Interviewer: The starting design is an 81-residue minibinder against an HPt domain-containing protein from Paracoccaceae.

Target: MAQVSRLRCDEAMALDPARLVVLYAELGQDAAERVISAAMEDLAGHLNMLEDAATIGHRTRLRRTIAEICVLAEQVGLTSMVRVARHLAQCVEQDDPIAQSAVMARLGRIAERSLTEVWDLGDLSS

Starting design: SKRKLVELLLKVMGFYGDRDIFDALLDKLDAQKLKILFRRLIRIKKKSGMTSESEAKELLAEFDELFEEVVANDDDDDEDV

Structure prediction before any mutation:
């Protein structure tokens, strides 16, 4: 039977645990947590700007905001978010509004899960 | 020793044999911080389906055993490598 150990990490995983090890090794626990928290705040802001840009149809802002999301997500190891944001960029370039809407909804769900997982990490520190 | 904690952590994460990461973790994290990080890593792997509940429990127990050995031997500080 196909196994749960390999089950759908692409959408469920908010933070790549291997990237977390690298961040802690480079910065130490306190600095790594501050970098992750700052990146998540910046991501939340860019996700709001993405929704605004999509609502008013501002394609240049849409492209730029997606690129910023990719940079921030890649910096902290949010692998699923990078993949979905790149897919969104493709939808925008292909002018496919149905796919764009669906992919934006996926990105929103991944962002919510990312915030939840970062919050859970903070609880363990207390 | 603390080295054994880092070795187990890196083995579980697939960084086995990566001397640069090994040395950095030894330098940056004390045993308490390694325990916190390890528990976070196992929790993430379990939630993502990368490890089973029983496997996670065994890994945490193995780490805790090594951790207790380190704490018991180095109450004041850990000057050993």
């Amino acid at each position: 039977m196909a196994q749960v150990s390999r089950l759908r990490c692409d959408e469920a995983m908010a933070l790549d645990p291997a990237r977390l090890v690298v961040l802690y090794a480079e910065l130490g626990q306190d600095a790594a947590e501050r970098v992750i928290s700052a990146a998540m705040e910046d991501l939340a802001g860019h996700l709001n700007m993405l929704e605004d840009a999509a609502t008013i149809g501002h394609r240049t802002r849409l492209r730029r905001t997606i690129a910023e999301i990719c940079v921030l997500a890649e910096q902290v190891g949010l692998t699923s978010m990078v993949r979905v944001a790149r897919h969104l960029a493709q939808c925008v370039e292909q002018d496919d509004p149905i796919a764009q809407s669906a992919v934006m909804a996926r990105l929103g769900r991944i962002a919510e899960r990312s915030l939840t997982e970062v919050w859970d990490l903070g609880d363990l520190s207390s | 020793s603390k080295r054994k904690l880092v070795e187990l952590l890196l083995k579980v994460m697939g960084f086995y044999g990566d001397r640069d990461i090994f040395d950095a973790l030894l330098d940056k994290l004390d045993a308490q911080k390694l325990k916190i990080l390890f528990r976070r890593l196992i929790r993430i792997k379990k939630k993502s389906g990368m490890t089973s509940e029983s496997e996670a429990k065994e890994l945490l127990a193995e780490f805790d055993e090594l951790f207790e050995e380190v704490v018991a031997n180095d109450d004041d500080d850990d000057e050993d490598v």

How does it sit?

Designer: The binder's first helix and following loop lay L9, M13 and F15 around target V21. Its second helix and L29 cover target Y24, A25 and G28. Its third helix sets L37, L41 and I44 along target Y24, L20 and P17, while binder R40 hydrogen-bonds to target Y24 and S125 and forms a salt bridge with target E33. All structures and effects here come from comparing computed interfaces, not from measurement. Each variant is judged against the reference, the best design so far.

Interviewer: Does A to W at position 24 improve or worsen predicted binding?

Designer: It worsens it greatly. This alanine in the second helix rests against target A25, and with tryptophan no reliable placement emerges. The large ring probably lacks room.

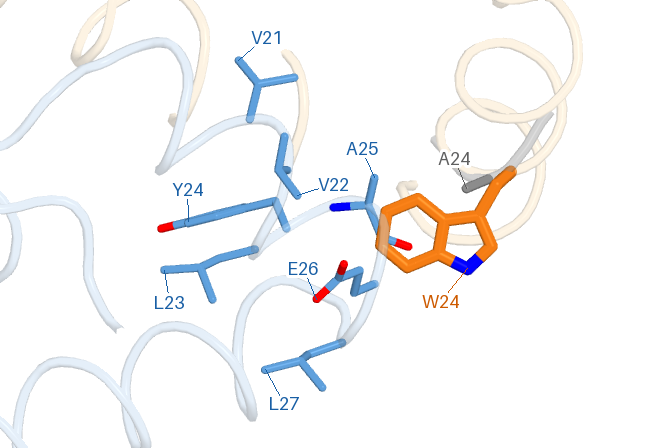
A to W at position 24, overlaid on the earlier pose near target V21 and A25, with the old side chain gray, the new orange and target residues blue. The close-ups each come from a single predicted structure, whose polar contacts are dashed; the description keeps to bonds found in a majority of the models.

Interviewer: Before I order K to E at position 33 with S to N at position 48, does the pair hurt binding?

Designer: No, it is predicted to help greatly, and becomes the reference. Both sit in the third helix. Binder N48 keeps serine's contact with target M13 and adds a hydrogen bond to the target's L15 backbone. Binder E33 still touches target Q29, though near the like-charged target D30. The new bond may explain the gain, but this variant cannot separate the substitutions.

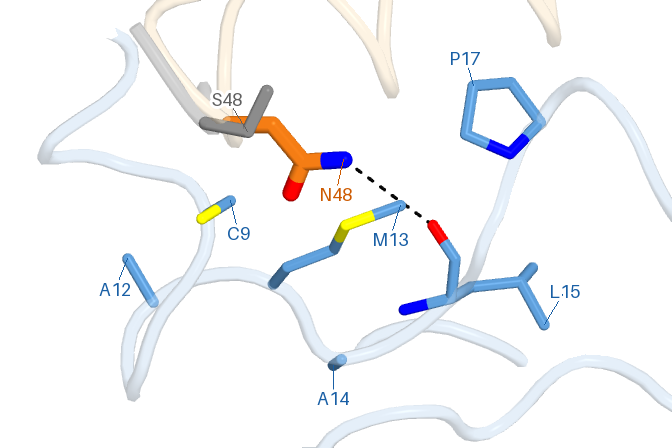
S to N at position 48, with target M13, A14 and L15.

Interviewer: Verdict on L to Y at position 29?

Designer: Strongly detrimental in the prediction. This loop leucine lies against target Y24 and G28. Tyrosine adds hydrogen bonds to the backbone of target Y24 and Q29, but binder M13 loses target P17 and binder E33 loses target Q29. Accommodating the ring may cost more than those bonds return.

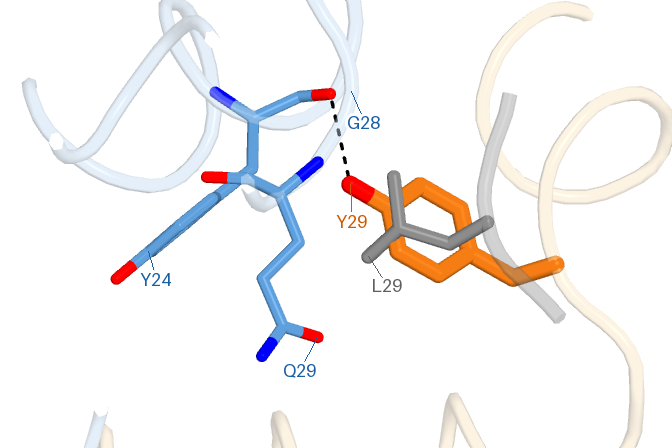
L to Y at position 29, with target Y24, G28 and Q29.

Interviewer: Is binding better or worse with R to L at position 43 plus K to L at position 47?

Designer: Much worse, as modelled. Both third-helix residues engage target D120, R43 through a hydrogen bond to its backbone and K47 through a salt bridge. The leucines lose both links: binder L43 meets target E117 and V118, while L47 only grazes the surface. Polar reach seems useful here.

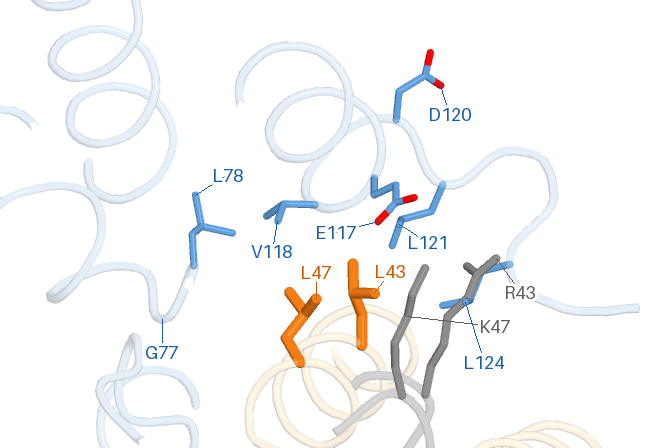
R to L at position 43 and K to L at position 47, with target E117, V118 and D120.

Interviewer: Would I lose binding by ordering I to L at position 36?

Designer: No, it is predicted to be essentially neutral. Isoleucine in the third helix skims target Q29 and S125, whereas leucine settles against target L124 and S125. The closer contact brings no clear benefit, so the reference keeps isoleucine.

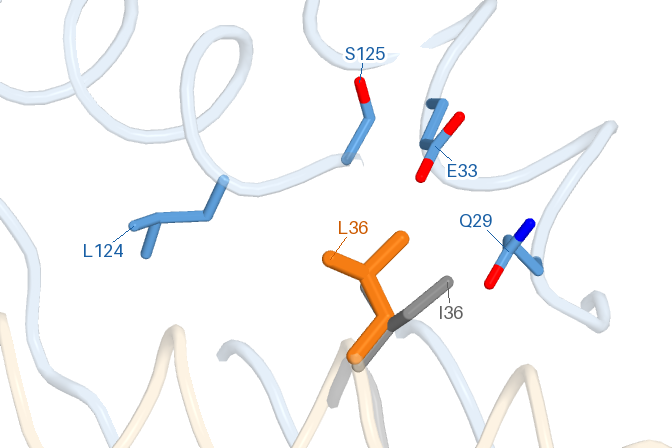
I to L at position 36, with target Q29, L124 and S125.

Interviewer: Your verdict on K to F at position 47?

Designer: Detrimental to computed binding. Lysine touches target E117 and pairs with target D120; phenylalanine instead meets target R113 and V118. Binder R40 and R43 also lose their hydrogen bonds to the target backbone. The added nonpolar contact apparently cannot replace those polar links.

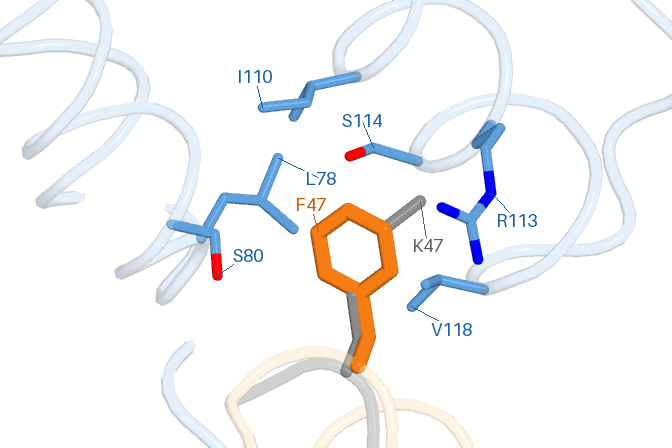
K to F at position 47, with the old binder overlaid on the new pose near target R113 and V118.

Interviewer: Can you tell me whether R to K at position 40 improves or worsens binding?

Designer: It improves predicted binding greatly, and this variant becomes the reference. Lysine keeps the hydrogen bonds to target Y24 and S125 and the salt bridge with target E33. It gives up a bond to the backbone of target L121, a residue that binder R43 now touches. The smaller charged group may fit more comfortably, though the contacts hardly explain so large a gain.

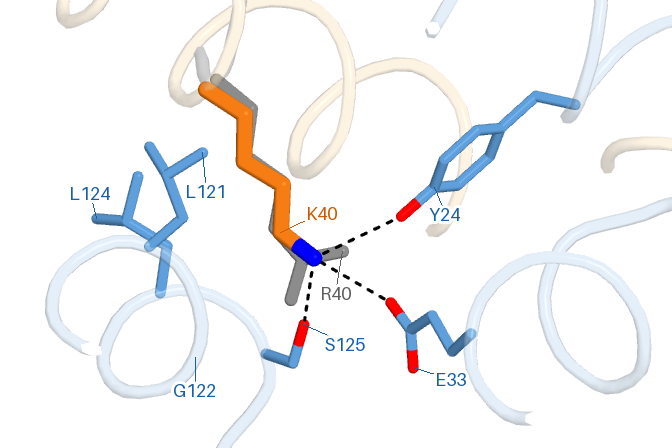
R to K at position 40, with target Y24, E33, L121 and S125.

Interviewer: Before L to K at position 25 goes on the order sheet, does it hurt?

Designer: Yes, predicted binding suffers badly. Lysine keeps this second-helix contact with target A25 and adds a salt bridge to target E26. However, binder F15, A24 and K28 lose target V21, A25 and G28, respectively. The new pairing may pull the binder out of a better seating.

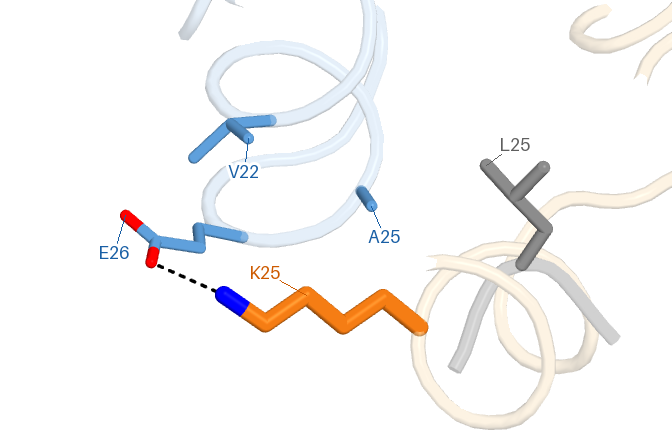
L to K at position 25, with the old binder overlaid on the new pose near target V22, A25 and E26.

Interviewer: And the verdict on L to I at position 25?

Designer: Neutral, as predicted binding goes. Isoleucine retains target A25 and also reaches target Y24. A similar hydrophobic side chain seems acceptable, and leucine stays.

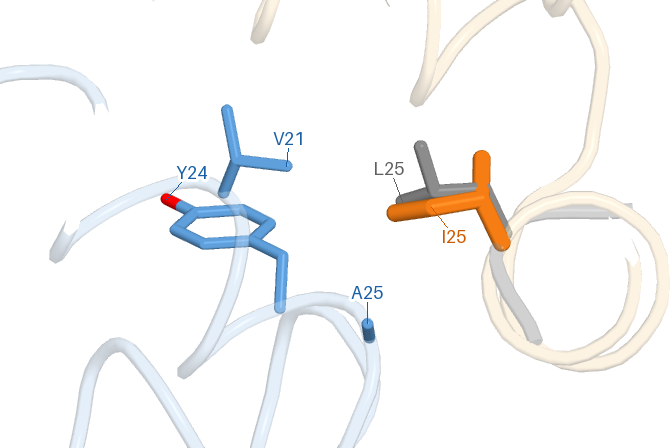
L to I at position 25, with target V21, Y24 and A25.

Interviewer: Do F to L at position 15 and L to Q at position 37 together improve or worsen things?

Designer: They worsen modelled binding sharply. Leucine in the binder's loop touches target A18 and V21, as phenylalanine does. Binder Q37 stays against target Y24 and adds hydrogen bonds to it and target Q29. Burying a polar amide may be costly, or the lost ring may matter; neither substitution is isolated.

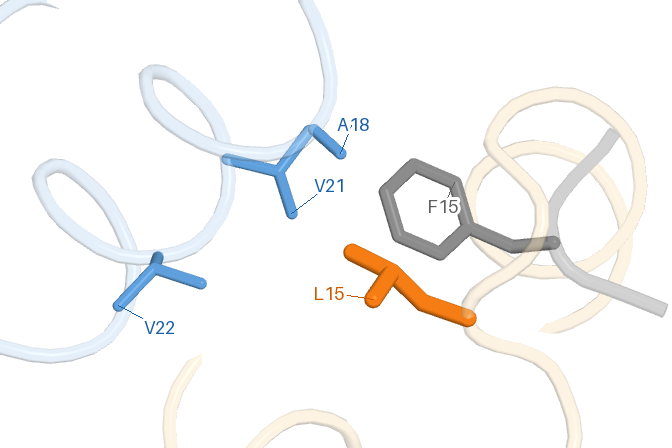
F to L at position 15, with target A18, V21 and V22.

Interviewer: Suppose I order L to S at position 29 with K to Y at position 40. Does binding suffer?

Designer: Yes, severely, according to the prediction. In the reference, binder L29 leans on target Y24 and Q29, and K40 bonds with target Y24, E33 and S125. The variant has no dependable docking arrangement. It removes both a hydrophobic contact and a charge, and either could be responsible.

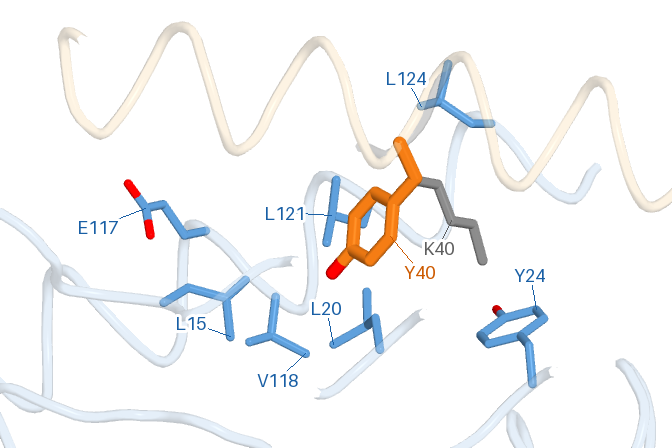
K to Y at position 40, overlaid on the earlier pose near target Y24, L121 and L124.

Interviewer: Verdict on K to H at position 40 alone?

Designer: Predicted to be very detrimental. Histidine still touches target L121 and L124 and bonds to the L121 backbone, but loses the links to target Y24, E33 and S125. Being shorter and mostly uncharged, it probably cannot serve that polar cluster.

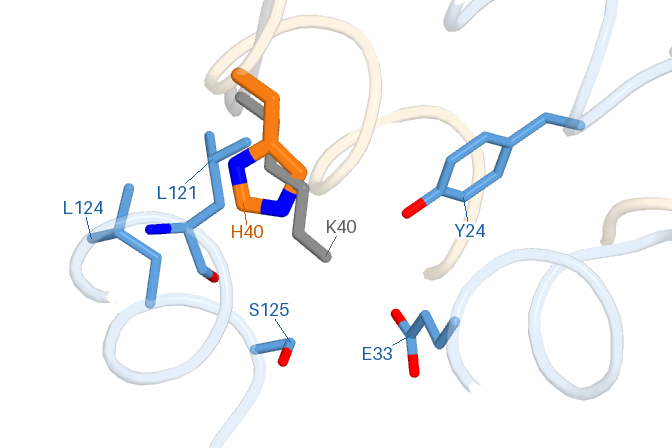
K to H at position 40, with target Y24, E33, L121 and S125.

Interviewer: Does K to Y at position 28 strengthen or weaken binding?

Designer: It weakens computed binding considerably. Lysine in the second helix touches target G28. Tyrosine adds target A25, but the binder shifts: its L29 leaves target Y24, its M13 leaves target A18, and its R43 loses the bond to target D120. The ring appears to disturb the wider fit.

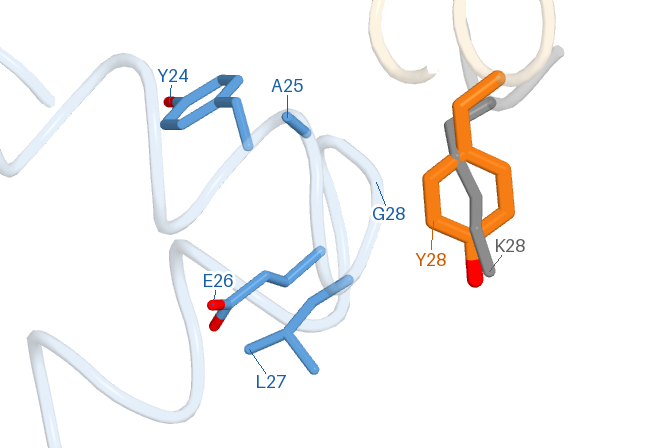
K to Y at position 28, with target Y24, A25 and G28.

Interviewer: Before I order N to R at position 48, does it do harm?

Designer: Yes, expected binding drops. Arginine lies against target M13 but forfeits asparagine's hydrogen bond to the target's L15 backbone. That suggests a short amide suits this loop of the target.

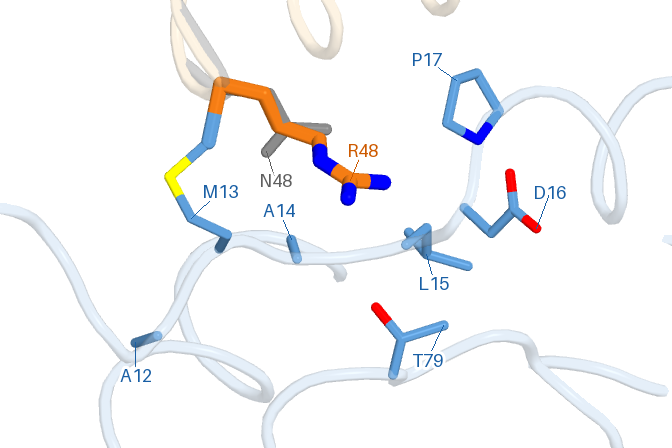
N to R at position 48, with target M13, L15 and P17.

Interviewer: Your call on E to Q at position 33?

Designer: Neutral in the prediction. Both side chains touch target Q29, so a negative charge seems unnecessary at this binder position. The reference keeps glutamate.

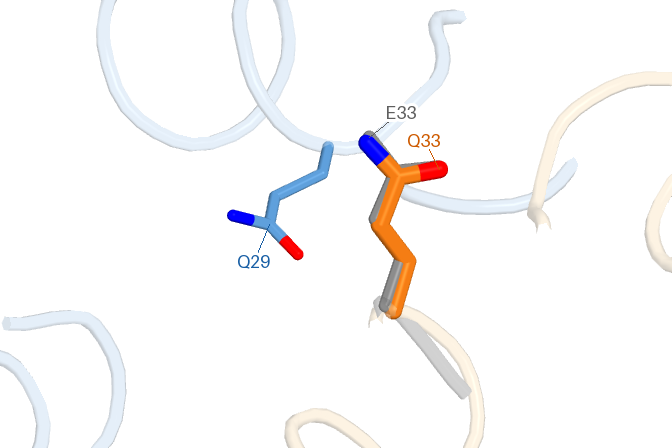
E to Q at position 33, with target Q29.

Interviewer: Does E to D at position 33 with K to N at position 40 improve or worsen binding?

Designer: It worsens predicted binding greatly. Binder D33 still touches target Q29, but N40 retains only target L121, losing lysine's hydrogen bonds and salt bridge. That loss is a plausible cause, echoing histidine, although aspartate may contribute.

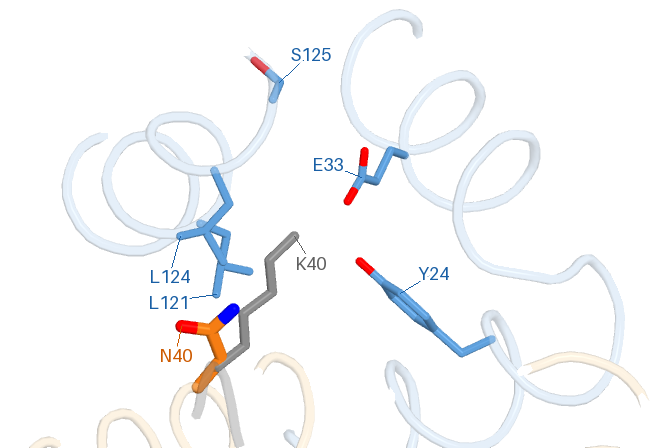
K to N at position 40, with target Y24, E33, L121 and S125.

Interviewer: If I put L to H at position 37 on the order sheet, does it hurt?

Designer: Yes, modelled binding suffers heavily. Leucine presses against target Y24, and with histidine the binder cannot be placed with confidence. Together with the glutamine-containing variant, this suggests that the target's ring prefers a nonpolar neighbour here.

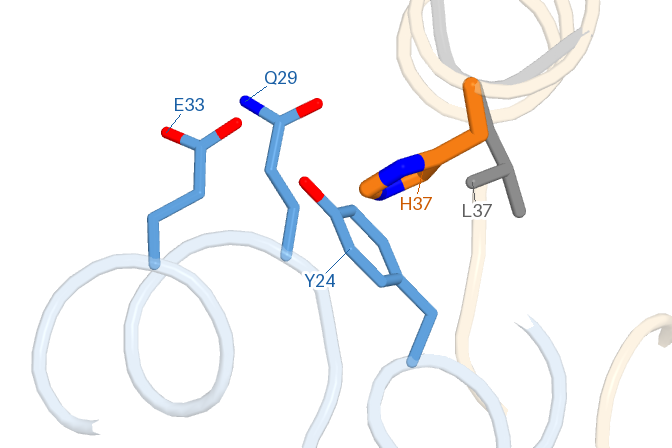
L to H at position 37, overlaid on the earlier pose near target Y24, Q29 and E33.

Interviewer: Which design comes out best overall?

Designer: The one carrying K to E at position 33, R to K at position 40 and S to N at position 48. It is predicted to bind far better than the start, with a confidently modelled interface.

Its sequence: SKRKLVELLLKVMGFYGDRDIFDALLDKLDAQELKILFRKLIRIKKKNGMTSESEAKELLAEFDELFEEVVANDDDDDEDV

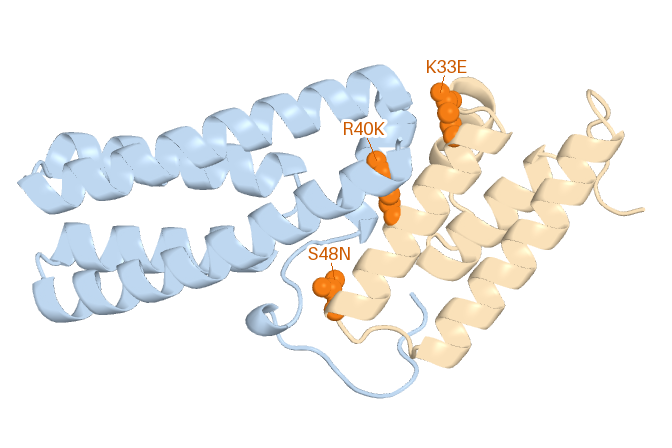
The whole final complex, with the target pale blue, the binder pale orange and the substituted side chains as orange spheres.

Interviewer: So what does this target want from a binder?

Designer: The predictions favor lysine at binder position 40, joining target Y24, E33 and S125. Even arginine, with the same partners, fares much worse. They also favor asparagine at 48 for the target's L15 backbone, and long, positively charged residues at 43 and 47 near target E117 and D120.

Around those sits a hydrophobic face: binder L29 and L37 against target Y24, and binder M13, F15, L41 and I44 over the patch around target P17 and V21, although that second group's role is inferred mainly from contacts. Binder positions 25 and 36 accept leucine or isoleucine, and 33 accepts glutamate or glutamine.

The predictions argue against large aromatic rings at binder positions 24, 28 and 29, lysine at 25, polar residues at 37 and hydrophobic replacements at 47. They also caution against trusting a new hydrogen bond or salt bridge by itself, since several variants gain one while losing contacts elsewhere and fare far worse.